The target was a DUF5655 domain-containing protein from Bacteroidota, possibly represented here by a single domain. Its binding site spanned helices, strands and loops, with hydrophobic side chains flanked by acidic ones. No binding measurements enter this account; every structure and outcome was computed.

Target sequence: MEFFRIIDKQVSQKIIQDKVNPQTLDKFTESMFFLENKNSNFSGATLWGEFLISYNKINGGVRFTLLDCPNALSWTITTGFPPERSKIILHCTINRTQKPQEFIDEIVAFLDEWETGLNSQF

Starting 83-residue minibinder: MLRVKVEKPFTLKELSELMQEEYEKSGYSGETIILEVTDEDGNEEEVELELDPNYDPEDSIGGSFFMRPTRSSRRKLLKLLKQ

Folding the sequences together gives this model.
Amino acid sequence: MEFFRIIDKQVSQKIIQDKVNPQTLDKFTESMFFLENKNSNFSGATLWGEFLISYNKINGGVRFTLLDCPNALSWTITTGFPPERSKIILHCTINRTQKPQEFIDEIVAFLDEWETGLNSQF
Amino acid sequence: MLRVKVEKPFTLKELSELMQEEYEKSGYSGETIILEVTDEDGNEEEVELELDPNYDPEDSIGGSFFMRPTRSSRRKLLKLLKQ
Repeated sequence: MEFFRIIDKQVSQKIIQDKVNPQTLDKFTESMFFLENKNSNFSGATLWGEFLISYNKINGGVRFTLLDCPNALSWTITTGFPPERSKIILHCTINRTQKPQEFIDEIVAFLDEWETGLNSQF
Repeated sequence: MLRVKVEKPFTLKELSELMQEEYEKSGYSGETIILEVTDEDGNEEEVELELDPNYDPEDSIGGSFFMRPTRSSRRKLLKLLKQ
């Protein structure tokens, strides 16, 4: 499944990469925060439990992945891509094709928080 | 309601295991838990949690809580841990 939000803000990929990182998670969302570094990854407390989380700078911005999540929850914050190349795209994926509405509502609420945080910080 | 004592610092995993232990030991079947939290300075706080009776761990995004608290209660727990 894929979920998208378009944020009407014009920032460079470098600004995204500088401002969005494990230590700044709690500036963007109330659903998670940084606990500690774990080698090249980090641990975070979330509304769904504690996870080992990867953070990568990628072309256009950044990616987070819950590494020990059975649904392989991953999300990116990027710019420079269609359909709105001048805006921020928040993209979220899970490795499932069908889930109950309650599960979808949790993802939607998570993305609403990120969208609010991205609008507020940029 | 079930009262559970916990001292900071603790993890979500440790709290989940403690809550499960207290349920099994007490035989309580309700959905309300009162956490009696003691911080590192000895200050005490009570946090009321509600559990979701229809929770299915296979439908959880992460599945790390045994008896999943409601979304509102999970938000309370994150605030408590962040303090």

Each step mutated the binder in the current lead, initially the starting design, and was compared with that lead.

## Step 1: Asp59

Asp59 to Asn left predicted binding essentially unchanged. Both side chains lay against target Pro100, so this loop contact apparently needed no negative charge. The mutation was not kept.

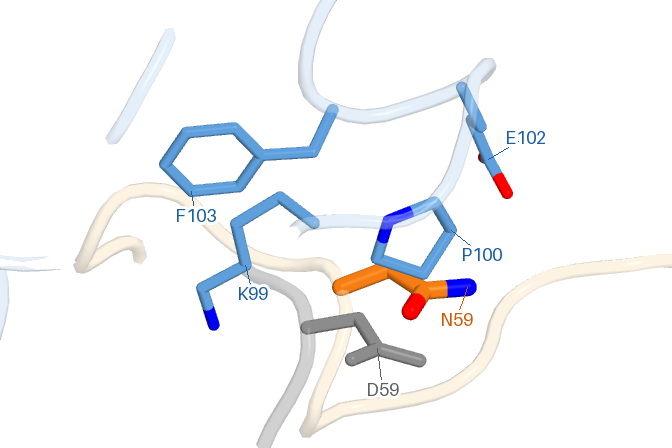
Asp59 to Asn near target Lys99, Pro100 and Glu102, with the old side chain gray, the new one orange and target residues blue. In every panel, a dashed line is a polar contact in that particular model; the discussion ignores those that don't recur across predictions.

## Step 2: Glu7

Glu7 to Lys scored level with the current lead and was dropped. Neither residue at this strand position made lasting contact with the target, which probably explains why reversing the charge mattered little.

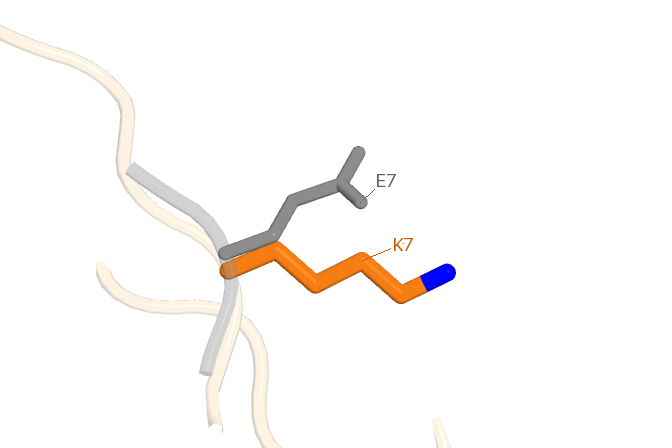
Glu7 to Lys, with no target residue close enough to draw.

## Step 3: Leu78

Leu78 to Thr was predicted to impair binding severely, leaving no reliable bound arrangement. From the binder's second helix, leucine had nestled among target Ser31, Phe33, Ala45, Thr46 and Leu47. Threonine, shorter and more polar, probably could not fill this largely hydrophobic patch.

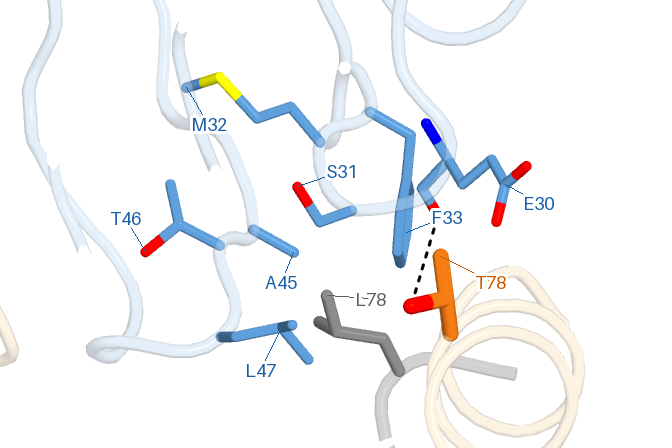
Leu78 to Thr among target Ser31, Phe33, Ala45, Thr46 and Leu47.

## Step 4: Asp59, Arg74, Lys82

With Asp59 to Val, Arg74 to Gln and Lys82 to Met, predicted binding was far weaker and the binder's placement uncertain. Arg74 had hydrogen-bonded to the backbone of target Leu47 and formed a salt bridge with target Glu106, while Lys82 had paired with target Asp26. Neutral replacements cannot form salt bridges, although no single mutation could be blamed.

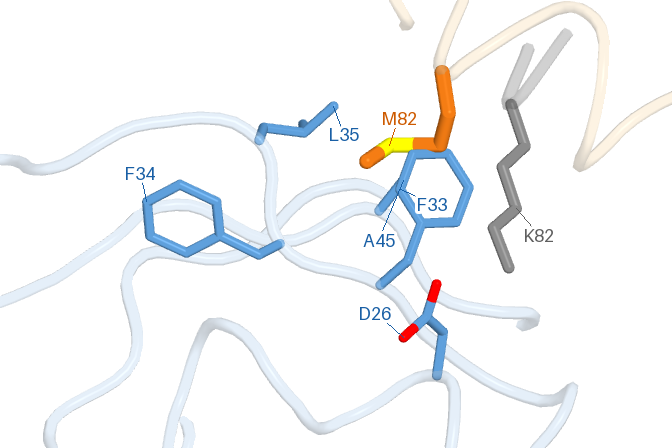
Lys82 to Met near target Asp26 and Phe33, with the variant laid onto the earlier design's pose.

## Step 5: Arg68, Arg74, Leu78

Arg68 to Leu, Arg74 to Lys and Leu78 to Ile made the design much less likely to bind, by the model, and no dependable complex emerged. Position 68 lost the charge that had paired with target Glu102. The other mutations preserved charge or hydrophobicity but altered shape, which may also have mattered.

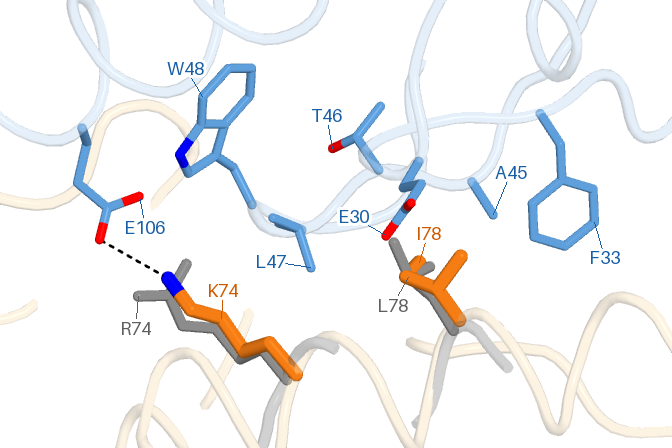
Leu78 to Ile and Arg74 to Lys near target Phe33, Leu47 and Glu106.

## Step 6: Met67

Met67 to Glu was predicted to improve binding and became the current lead. Methionine had made no persistent contact from this loop, whereas glutamate rested against target Trp48. Elsewhere, binder Leu12 reached target Ala45 but lost its backbone hydrogen bond to target Glu50. Binder Asp59 gained a salt bridge to target Lys99, and binder Arg71 a hydrogen bond to target Ser31, suggesting a broader resettling of the interface.

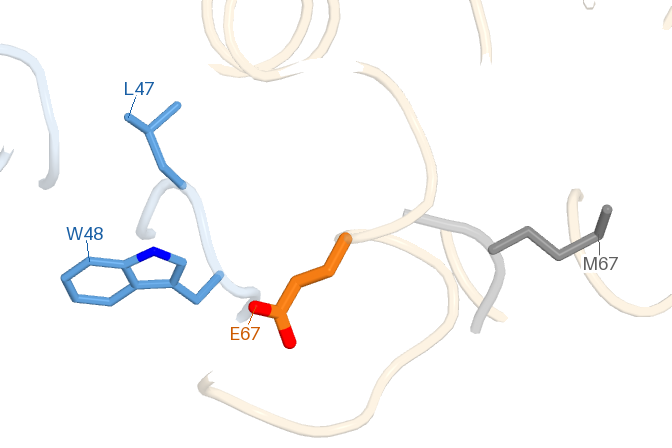
Met67 to Glu beside target Leu47 and Trp48, with the old binder laid onto the new pose.

## Step 7: Asp52, Leu78, Lys82

Asp52 to Tyr, Leu78 to His and Lys82 to Met together scored far below the current lead, without a trustworthy binding mode. Removing Asp52's negative charge from beside target Glu102 might have helped. Any benefit was probably outweighed by placing a polar ring at position 78 or losing the salt bridge to target Asp26.

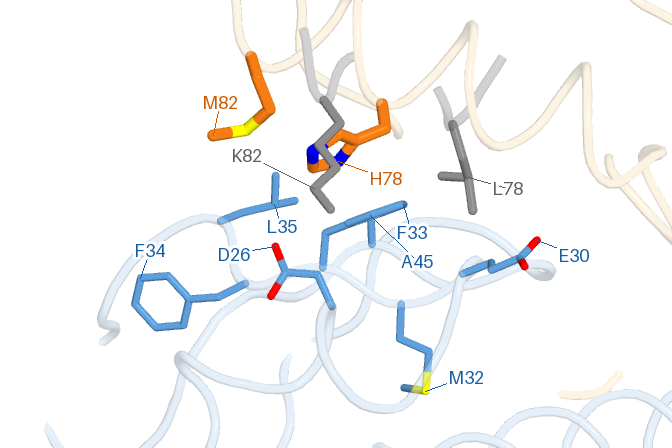
Leu78 to His and Lys82 to Met near target Asp26, Phe33 and Ala45.

## Step 8: Arg74

Arg74 to Ile alone sharply weakened predicted binding, and the complex could not be modelled reliably. Isoleucine offers hydrophobic surface, but its side chain can neither hydrogen-bond to target Leu47 nor pair with target Glu106. Arginine's reach and charged tip therefore appeared important.

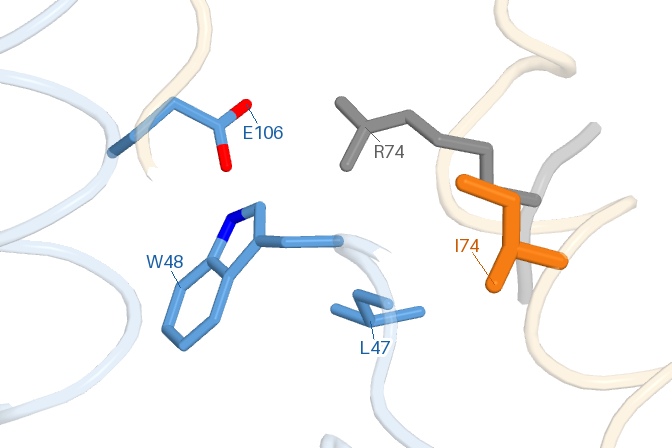
Arg74 to Ile near target Leu47, Trp48 and Glu106.

## Step 9: Glu67, Arg71, Lys82

The modelled interface deteriorated greatly with Glu67 to Thr, Arg71 to Glu and Lys82 to Met. Threonine still met target Trp48, and methionine still met target Phe33, but the salt bridge to target Asp26 vanished. Binder position 71 lost its links to target Ser31, Glu106 and Glu113, plausibly because those glutamates repelled the new one.

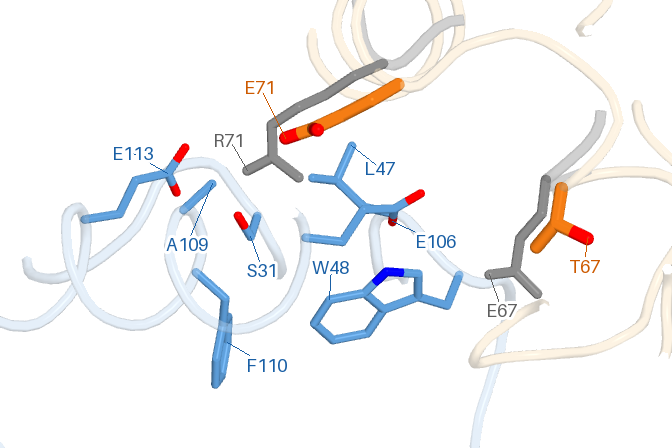
Arg71 to Glu and Glu67 to Thr near target Trp48, Glu106 and Glu113.

## Step 10: Thr32, Asp59, Phe66

Predicted binding was stronger with Thr32 to Val, Asp59 to Asn and Phe66 to Ile, and all were carried forward. Position 32 stayed clear of the target. Asn59 lost the salt bridge to target Lys99, and Ile66 retained target Trp48 but no longer reached target Leu47. These contact changes did not explain the gain.

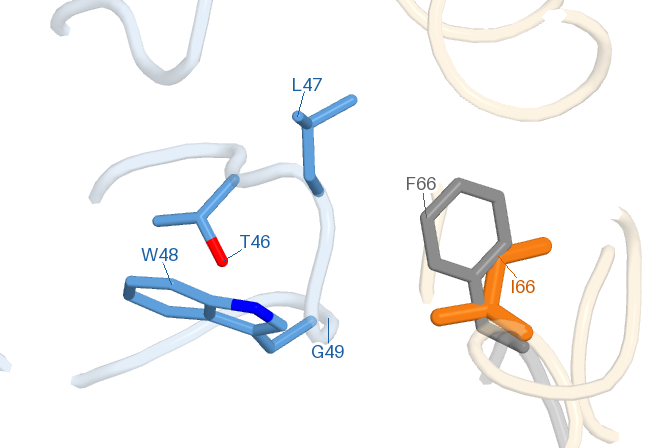
Phe66 to Ile beside target Leu47 and Trp48.

## Step 11: Asp52, Asn54, Leu81

The combination of Asp52 to Leu, Asn54 to Gly and Leu81 to Trp scored below the current lead. This came despite removing a like charge near target Glu102 and adding tryptophan contacts with target Phe33 and Leu35. Glycine, which lost a faint contact with target Glu102, may have loosened its loop, but the cause remained unresolved.

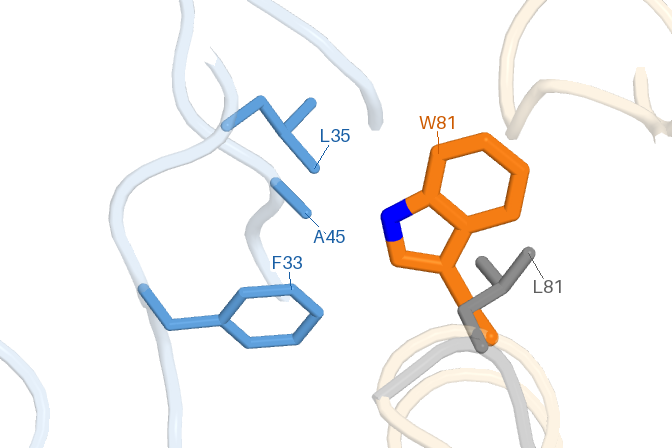
Leu81 to Trp near target Phe33, Leu35 and Ala45.

## Step 12: Leu12, Glu58, Ser60

Leu12 to Thr, Glu58 to Gln and Ser60 to Asn were predicted to impair binding heavily. The loop positions kept their backbone hydrogen bonds to target Lys99 and Asn71. In the binder's first helix, threonine hydrogen-bonded to target Glu50 but gave up leucine's packing against target Ala45, Gly49 and Glu50, a possible source of the loss.

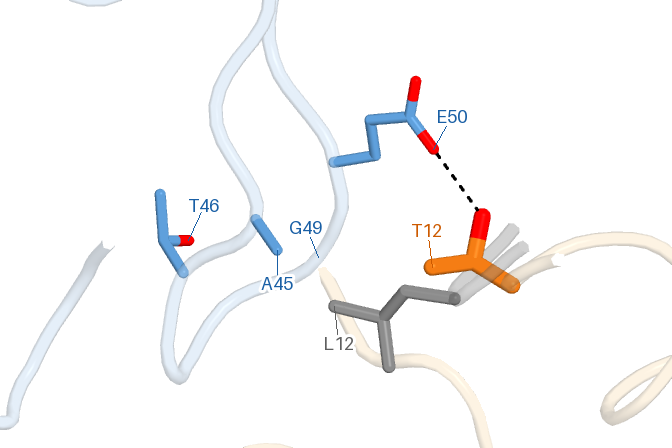
Leu12 to Thr near target Ala45, Gly49 and Glu50.

## Step 13: Ser64, Arg71, Arg74

After Ser64 to Gln, Arg71 to Met and Arg74 to Met, the design was far less likely to bind, by the model. Both methionines touched target Leu47, but the arginines' hydrogen bonds and salt bridges were gone, and binder Ile66 and Glu67 left target Trp48. New glutamine contacts with target Gly49, Glu50 and Phe51 apparently could not compensate.

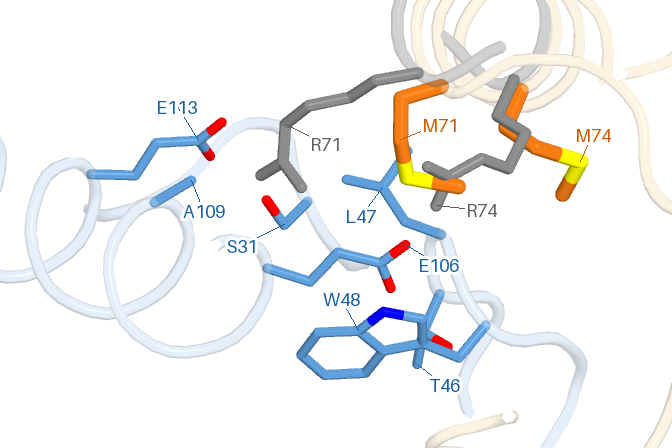
Arg71 to Met and Arg74 to Met near target Leu47, Glu106 and Glu113.

## Step 14: Asp56, Pro69, Leu77

The modelled interface improved with Asp56 to Glu, Pro69 to Leu and Leu77 to Val, making this the current lead. None of these positions steadily engaged the target before or after. Binder Asn59 shifted from target Pro100 to Glu102, so an indirect effect on the binder's conformation was plausible.

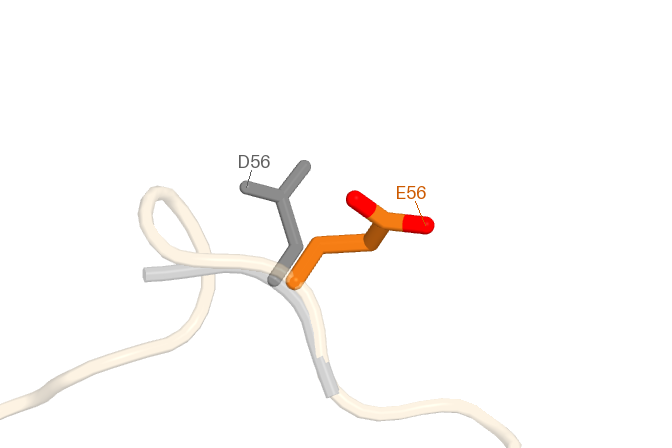
Asp56 to Glu, with no target residue close enough to draw.

## Step 15: Leu12, Arg75, Leu81

Leu12 to His, Arg75 to Glu and Leu81 to Phe made little difference to predicted binding and were not adopted. Histidine preserved the packing against target Ala45, Gly49 and Glu50. Arg75 had by then only grazed the target, perhaps explaining the tolerated charge reversal. New contacts, including phenylalanine against target Leu35, may have offset the loss of binder Lys82's salt bridge.

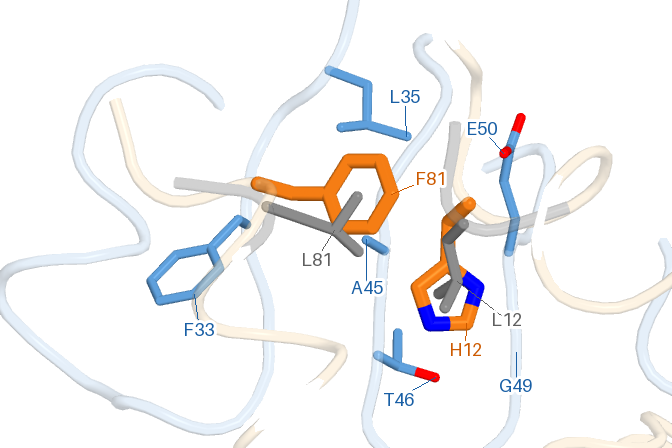
Leu12 to His and Leu81 to Phe near target Leu35, Ala45 and Glu50.

## Step 16: Leu12, Ile61, Leu81

Predicted binding was weaker with Leu12 to Ala, Ile61 to Leu and Leu81 to Met. Alanine no longer reached target Ala45 or Gly49, again suggesting that position 12 needed bulk. Leu61 stayed against target Trp48, Phe103 and Ile107 but exchanged target Glu106 for Leu73, while Met81 met target Phe33 and Glu50. Their separate effects were unknown.

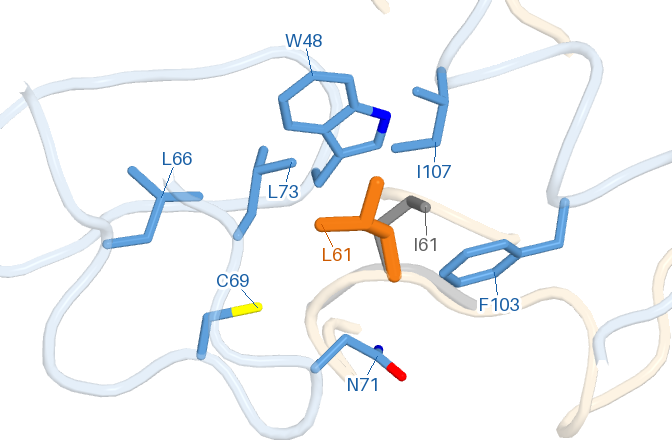
Ile61 to Leu among target Trp48, Leu73, Phe103 and Ile107.

## Final design and target preferences

The best design came from step 14 and scored far above the start, with a confidently predicted interface. It carried Thr32 to Val, Asp56 to Glu, Asp59 to Asn, Phe66 to Ile, Met67 to Glu, Pro69 to Leu and Leu77 to Val.

Final sequence: MLRVKVEKPFTLKELSELMQEEYEKSGYSGEVIILEVTDEDGNEEEVELELDPNYEPENSIGGSFIERLTRSSRRKVLKLLKQ

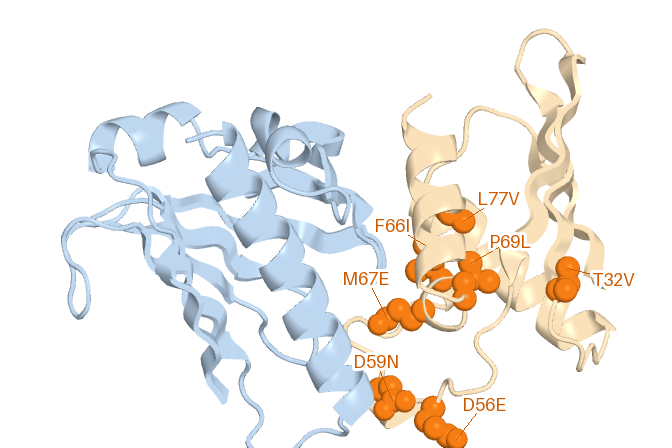
The final complex, with the target pale blue, the binder pale orange and side chains that differ from the start as orange spheres.

The predictions favored a second helix presenting leucine at position 78 to target Phe33, Ala45 and Leu47, and arginine at 74 to target Leu47 and Glu106. Both positions were sensitive to single mutations. Combined mutations also supported arginine at 71, facing target Glu106 and Glu113, and a side chain as large as leucine or histidine at 12. Evidence for Lys82, opposite target Asp26, was less decisive.

In the binder's loop, the favored design placed Ile61, Ile66 and Glu67 around target Trp48, with backbone hydrogen bonds from positions 58, 60 and 61 to target Lys99 and Asn71. The predictions argued against small or polar residues at 78, small ones at 12, and neutralizing or reversing the charges at 71 and 74.